Side-chain swaps in a minibinder designed against a putative acetyltransferase

The starting design was a 63-residue, three-helix minibinder, modelled against a putative acetyltransferase from the Terrabacteria group, possibly a single domain of that protein. All structures and effects described here came from comparing predicted interfaces, and none was measured.

Target sequence: MLIISILNSSEMIRKAENKDVVRIYELLKQIAKLHYNLYPDFFPNDEAKYNINEVSQLVNNEKIEIFVYLENEIVLGYLIGWYENDYFFVDDLCVDEKARGKNIGKKLMVYIDEEVKVNKIRLNVWSKNSSAINFYEKLGFEAFKQVMEKRK

Starting binder sequence: MTEEERAEERGKEAAREMQKLVREQGRSAIDELAEQYLAQLSPLERKFFRIYVANKLDVVLPR

Predicted starting complex, target first:
């Protein structure tokens, strides 16, 4: 499946630029809120994984790959990742909650499949995020390992 | 600022620093880096460090 065959003329995927920093940070806050809501007794707050200065540093770090999905020049999703030795690690994939149902996550993952120069892609997903697990399983991901905890 | 608030700040900063080092060194460094930070933190600071490592790196460290 080629990315060019599934994007129409109003859609674009490209590397993130400095102008995208604020928008990426806004979306990071959405995913942080989702994780906090799934694990409210574990996380102390809904703070984003990266603050806005850290997002700027990532965008300007040559070893970090950040791709944004745009529709009509509005950023509606992003993917952050980087190469490890023999795989590409997806650190974060986020779609604007107002743009769900448009296959943006799938389009970003298809783009990565075409772009990466390794034959393995890895990521972590929190166990209570069943929609993300189902999404990745439909894309051919298989879980290797689970961390399990019992609180007495 | 309470002792708990200070410990949270120290644990969070340690996790942020570790997150940056992991991006530089690769995720294969997580176990060694975590061991180094845990050895330097108080029990209360370790509690927060583990929480923020989970937030920033998606890793549940052993207790």
């Amino acid at each position: 499946m080629l990315i060019i065959s599934i994007l129409n003329s109003s859609e674009m995927i490209r590397k993130a630029e400095n102008k995208d920093v604020v928008r990426i940070y806004e979306l990071l806050k959405q995913i942080a809120k989702l994780h906090y809501n799934l694990y409210p007794d574990f996380f102390p707050n809904d703070e984003a994984k990266y603050n806005i200065n850290e997002v700027s540093q990532l965008v300007n770090n040559e070893k970090i790959e950040i791709f944004v999905y745009l529709e009509n020049e509005i950023v509606l999703g992003y993917l952050i990742g980087w190469y490890e030795n023999d795989y590409f690690f997806v650190d974060d994939l986020c779609v604007d909650e107002k743009a769900r149902g448009k296959n943006i996550g799938k389009k970003l993952m298809v783009y990565i499949d075409e772009e990466v120069k390794v034959n393995k892609i890895r990521l972590n997903v929190w166990s209570k995020n069943s929609s993300a697990i189902n999404f990745y399983e439909k894309l051919g991901f298989e879980a290797f390992k689970q961390v399990m905890e019992k609180r007495k | 600022m309470t002792e708990e608030e200070r410990a949270e700040e120290r644990g969070k900063e340690a996790a942020r620093e570790m997150q940056k080092l992991v991006r530089e060194q690769g995720r294969s460094a997580i176990d060694e880096l975590a061991e180094q930070y845990l050895a330097q933190l108080s029990p209360l600071e370790r509690k927060f460090f583990r929480i923020y490592v989970a937030n920033k790196l998606d890793v549940v460290l052993p207790r």

The binder's first helix lay along target Glu47, Tyr50, Glu54, Leu58 and Trp82, and its second reached target Glu84 and Phe89. The third ran beside the target loop spanning Phe42 to Lys49, and the tail continued past target Trp126 and Val147. Each candidate was made by swapping binder residues in the best design so far.

The first candidate carried R63Q, at the tip of the tail, where Arg63 formed a salt bridge with target Glu149 and sat near the positively charged target Arg151. Versus the starting design, it was predicted to bind about equally well. Gln63 made no lasting contact, suggesting that the attraction and repulsion had roughly cancelled or that the tip contributed little. The swap was not kept.

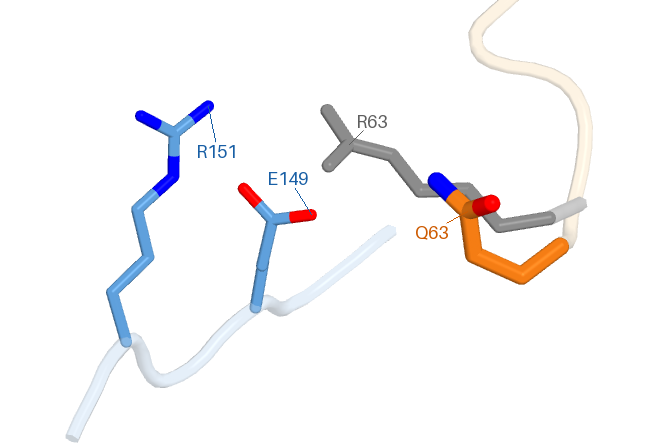
R63Q near target Glu149 and Arg151, with the old side chain in gray, the new one in orange and target residues in blue. Here and below, any dashes link polar atoms that lie close in one sampled model; the text counts only contacts that most of the models share.

The swap I51M fell in the third helix, where Ile51 rested against target Phe43 and Pro44. Predicted binding improved, and this became the best design so far. Met51 touched Pro44, while binder Ala54 gained contact with target Phe43 and binder Asp58 with target Trp126, although binder Arg63 lost its salt bridge. Removing a side chain that branches close to the backbone may have let the helix settle more closely against the target.

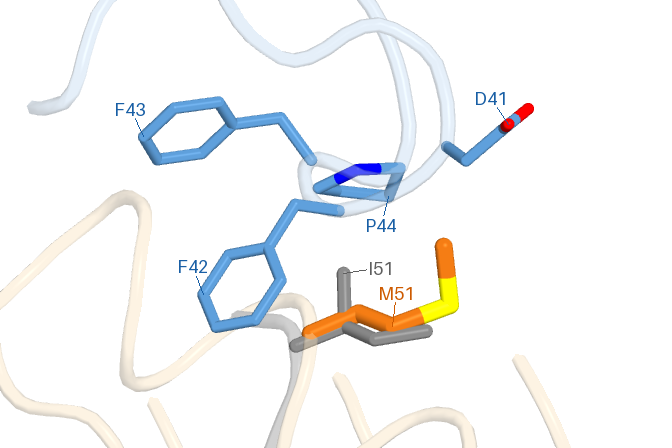
I51M beside target Phe42, Phe43 and Pro44.

One helical turn along, N55Q replaced an asparagine that touched target Phe43 and hydrogen-bonded to the backbone of target Glu47. The modelled hold on the target became tighter, and the swap was carried forward with Met51. Gln55 kept both interactions and added contact with target Pro44 and a hydrogen bond to target Asn45, though binder Lys56 lost its bond to the target Lys49 backbone. The extra methylene probably brought the amide within reach of more of the loop.

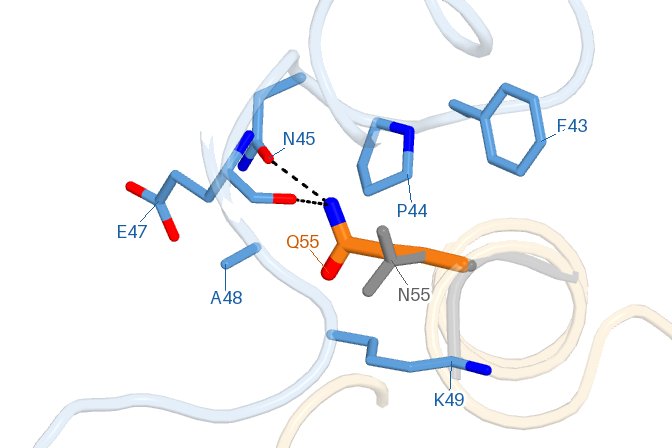
N55Q among target Phe43, Pro44, Asn45 and Glu47.

Q55F then replaced that glutamine, with its hydrogen bonds to target Asn45 and Glu47, by an aromatic residue. This variant was predicted to bind far worse and was dropped. Phe55 spread across target Phe43, Pro44, Glu47, Ala48 and Lys49 but could make neither bond, and the hydrogen bond from binder Tyr52 to target Asn45 also disappeared. Broader nonpolar contact apparently could not compensate for leaving the loop's polar groups without partners.

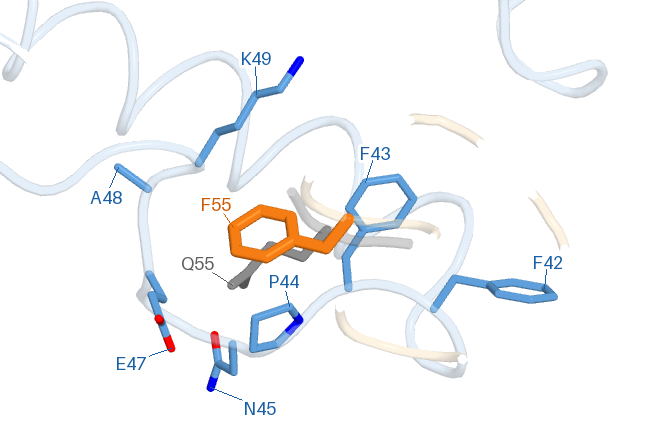
Q55F beside target Phe43, Pro44, Asn45, Glu47, Ala48 and Lys49.

P43E altered a proline in the third helix that had no regular contact with the target. With this swap, the binder ranked alongside the best design so far in predicted binding. Glu43 was likewise out of reach, which probably explained the result, and the candidate was set aside.

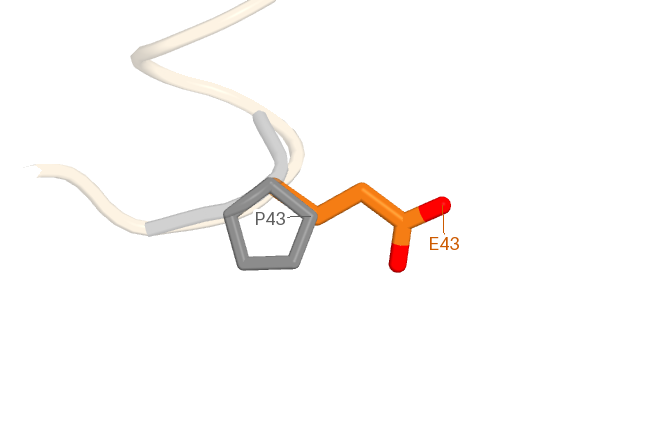
P43E, with no target residue close enough to be drawn.

The next candidate combined R16H, D58N and R63I. Arg16, in the first helix, had a salt bridge to target Glu54, and Arg63 could pair with target Glu149. Asp58, in the tail, paired with target Lys49 and both touched and hydrogen-bonded to target Trp126, while lying near the similarly charged target Asp91. Together the swaps conferred diminished predicted binding and were discarded. His16 made a hydrogen bond to Glu54, Asn58 had only a backbone hydrogen bond with target Asn124, and Ile63 had no steady partner. Lost charge pairing was a plausible cause, but no single swap could be blamed.

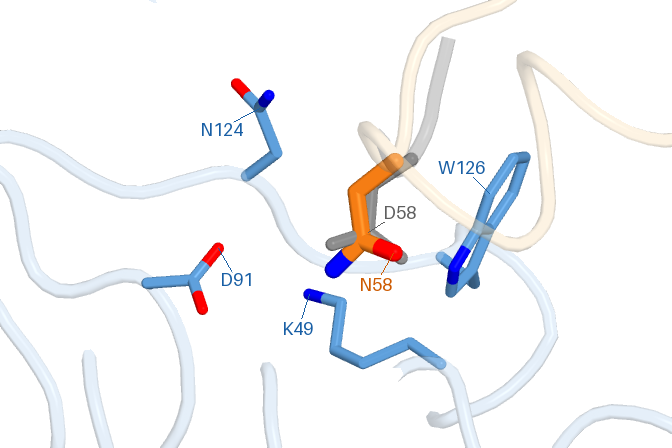
D58N among target Lys49, Asp91, Asn124 and Trp126.

Q19G, R23F and V60I were also made together. In the first helix, Gln19 lay against target Tyr50 and Arg23 against target Leu58 and Trp82; in the tail, Val60 touched target Phe42, Trp126 and Val147. The candidate was predicted to bind far worse and was not kept. It could not be placed reliably on the target, so no new contacts could be read. Glycine may have weakened the helix, or the phenylalanine ring may have fitted poorly, but the effects were not separable.

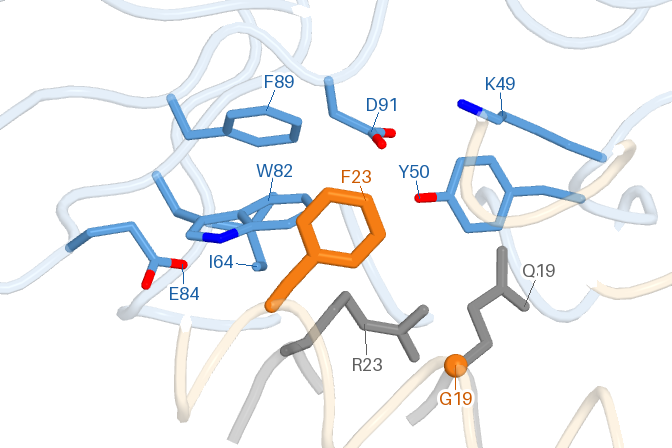
R23F and Q19G, laid onto the earlier design's pose, near target Tyr50, Ile64, Trp82 and Phe89.

Q36E added a negative charge in the second helix, where Gln36 did not engage the target. Predicted binding held steady, and the best design so far was unchanged. Glu36 also found no partner, as expected away from the interface. Elsewhere, binder Gln19 gained a hydrogen bond to the target Lys49 backbone, with no evident benefit.

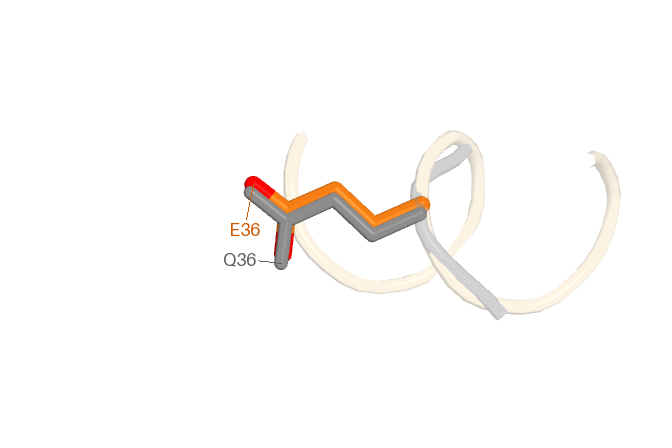
Q36E, with no target residue near enough to be shown.

S28A, also in the second helix, replaced a serine with no persistent target contact. The computed hold was neither appreciably tighter nor looser, and the swap was not adopted. Ala28 remained uninvolved, and the loss of contact between binder Ala54 and target Trp126 appeared to cost little.

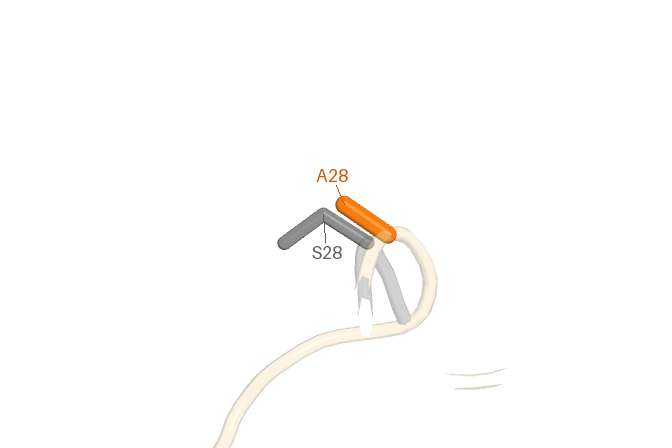
S28A, with no target residue within drawing range.

R23A, D58E and R63Q formed another combination. The old residues had touched target Leu58 and Trp82 (Arg23), Lys49 and Trp126 (Asp58), and Glu149 (Arg63). This variant was predicted to bind worse and was dropped. Ala23 only grazed target Ile64 and Trp82, Glu58 kept the salt bridge and its contact with Trp126 but lost the hydrogen bond, and Gln63 was unengaged. Because R63Q alone had been neutral earlier, the reduced packing at position 23 or the missing bond at position 58 was the likelier cause.

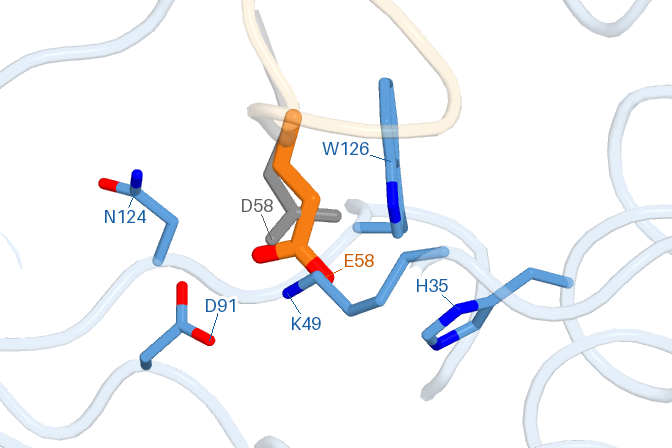
D58E among target Lys49, Asp91, Asn124 and Trp126.

The following candidate carried M51V, D58M and V60I. Met51 by now rested on target Phe43 and Pro44, Asp58 bonded to target Lys49 and Trp126, and Val60 lay against target Phe42, Trp126 and Val147. The combination ranked level with the best design so far in predicted binding and was not retained. Val51 touched only Pro44, Ile60 kept the valine's partners, and Met58 lay along target Asn124, Val125 and Trp126. New packing and relief of the repulsion from target Asp91 may have offset the lost polar bonds, although gains and losses at the other positions could have been hidden.

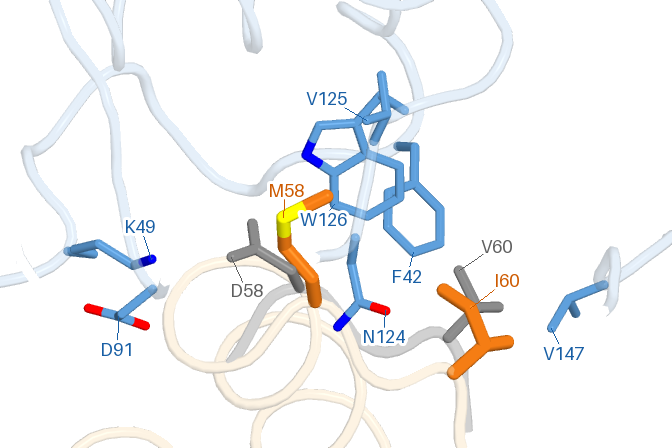
D58M and V60I near target Phe42, Asn124, Val125, Trp126 and Val147.

V60A shortened the tail residue that met target Phe42, Trp126 and Val147. The swap conferred weaker predicted binding and was discarded. Ala60 still touched both aromatic residues but no longer reached Val147, and the links from binder Lys12 to target Glu47 and binder Tyr52 to target Asn45 were lost. A methyl group was probably too small to fill this hydrophobic patch.

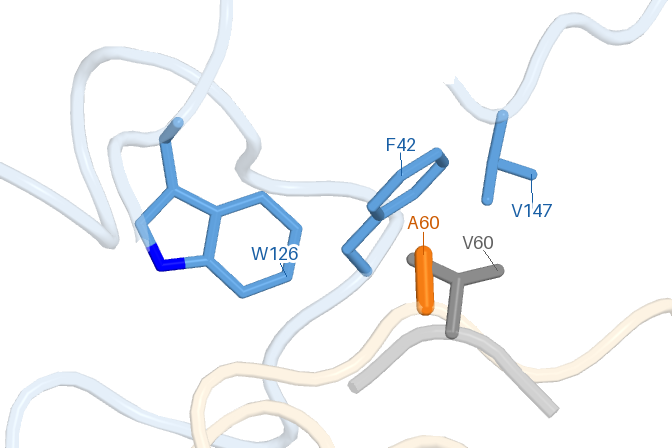
V60A beside target Phe42, Trp126 and Val147.

R23Y placed an aromatic ring where the arginine had lain against target Leu58 and Trp82. Versus the best design so far, it was predicted to bind far worse, and it was dropped. As with the candidate containing Phe23, no trustworthy arrangement on the target emerged. This single swap suggested that the site could accommodate a long, flexible chain but not a broad, rigid ring.

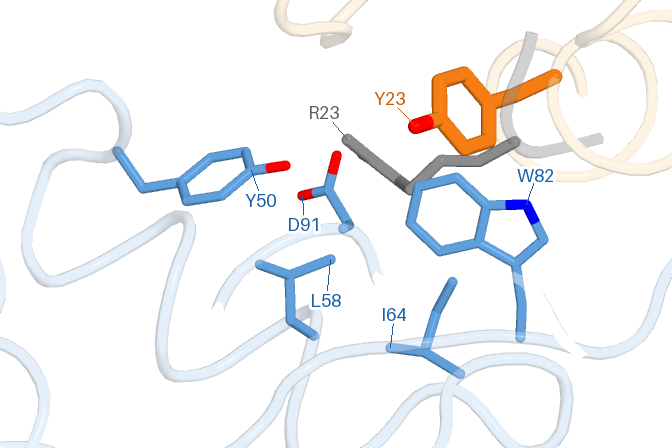
R23Y near target Tyr50, Leu58, Ile64 and Trp82.

R27V changed a residue of the second helix that touched target Glu84 and Phe89 and shared a backbone hydrogen bond with Glu84. Predicted binding deteriorated, so Arg27 stayed. Val27 kept all these interactions, and the local contacts therefore did not explain the decline. The shorter side chain may have covered less surface, and the distant bond from binder Tyr52 to target Asn45 was again missing.

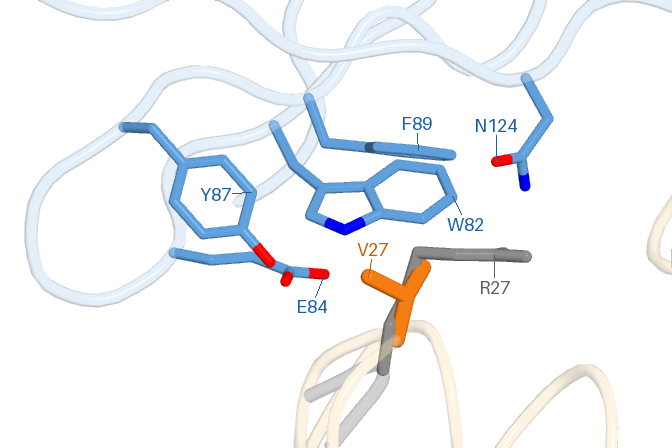
R27V near target Trp82, Glu84, Tyr87 and Phe89.

R23L, P43E and M51A were introduced together. Arg23 had touched target Leu58 and Trp82, Pro43 had no target partner, and Met51 had touched target Phe43 and Pro44. The modelled hold became tighter, and all three swaps were carried forward. Leu23 sat against Trp82, Ala51 against Pro44, and Glu43 remained clear of the target. Leucine may have suited the tryptophan's nonpolar face, and alanine may have allowed a close approach to the loop. P43E alone had been neutral, but neither of the other swaps was isolated, so the gain belonged to the combination.

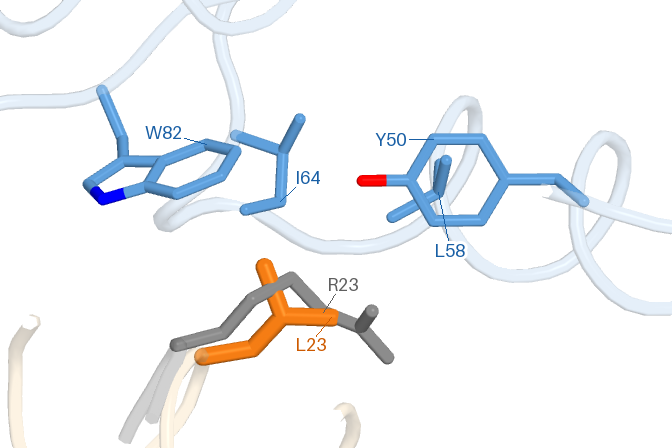
R23L near target Tyr50, Leu58, Ile64 and Trp82.

On this new background, R27I replaced the arginine lying against target Glu84 and Phe89. The variant was predicted to bind about as well and was not adopted. Ile27 preserved those contacts and the backbone hydrogen bond. Its tolerance suggested that size mattered more than charge here, although isoleucine and valine were tested in different backgrounds.

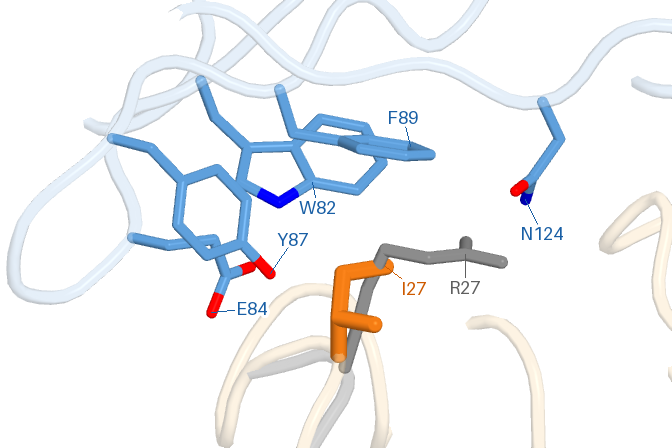
R27I near target Trp82, Glu84, Tyr87 and Phe89.

The best design overall differed from the start by R23L, P43E, I51A and N55Q. It was predicted to bind far better than the starting design, with a confidently modelled interface.

Final binder sequence: MTEEERAEERGKEAAREMQKLVLEQGRSAIDELAEQYLAQLSELERKFFRAYVAQKLDVVLPR

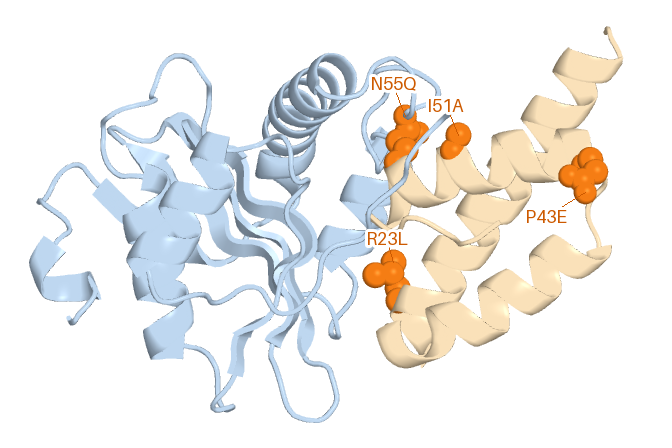
The final complex, with the target in pale blue, the binder in pale orange and the side chains that differ from the start as orange spheres.

Taken together, the predictions favored a binder that met the target's Phe42 to Lys49 loop with well-placed polar groups. Glutamine was preferred at binder position 55, where it could hydrogen-bond to target Asn45 and the loop backbone, with binder Tyr52 also bonding to Asn45. Beside target Pro44, methionine outperformed isoleucine at binder position 51, and alanine served in the best combination. On the hydrophobic surfaces, the predictions favored valine or perhaps isoleucine at binder position 60 against target Phe42, Trp126 and Val147, leucine or arginine at 23 against target Trp82, and arginine or isoleucine at 27 against target Glu84 and Phe89.

The best design also retained salt bridges from binder Lys12, Arg16 and Asp58 to target Glu47, Glu54 and Lys49, respectively, although none was tested alone and methionine was tolerated at 58 in one combination. Binder positions 28, 36, 43 and 63 mattered little in the single swaps tried. The predictions argued against aromatic rings at binder positions 23 and 55, and against shrinking position 60 to alanine or position 27 to valine.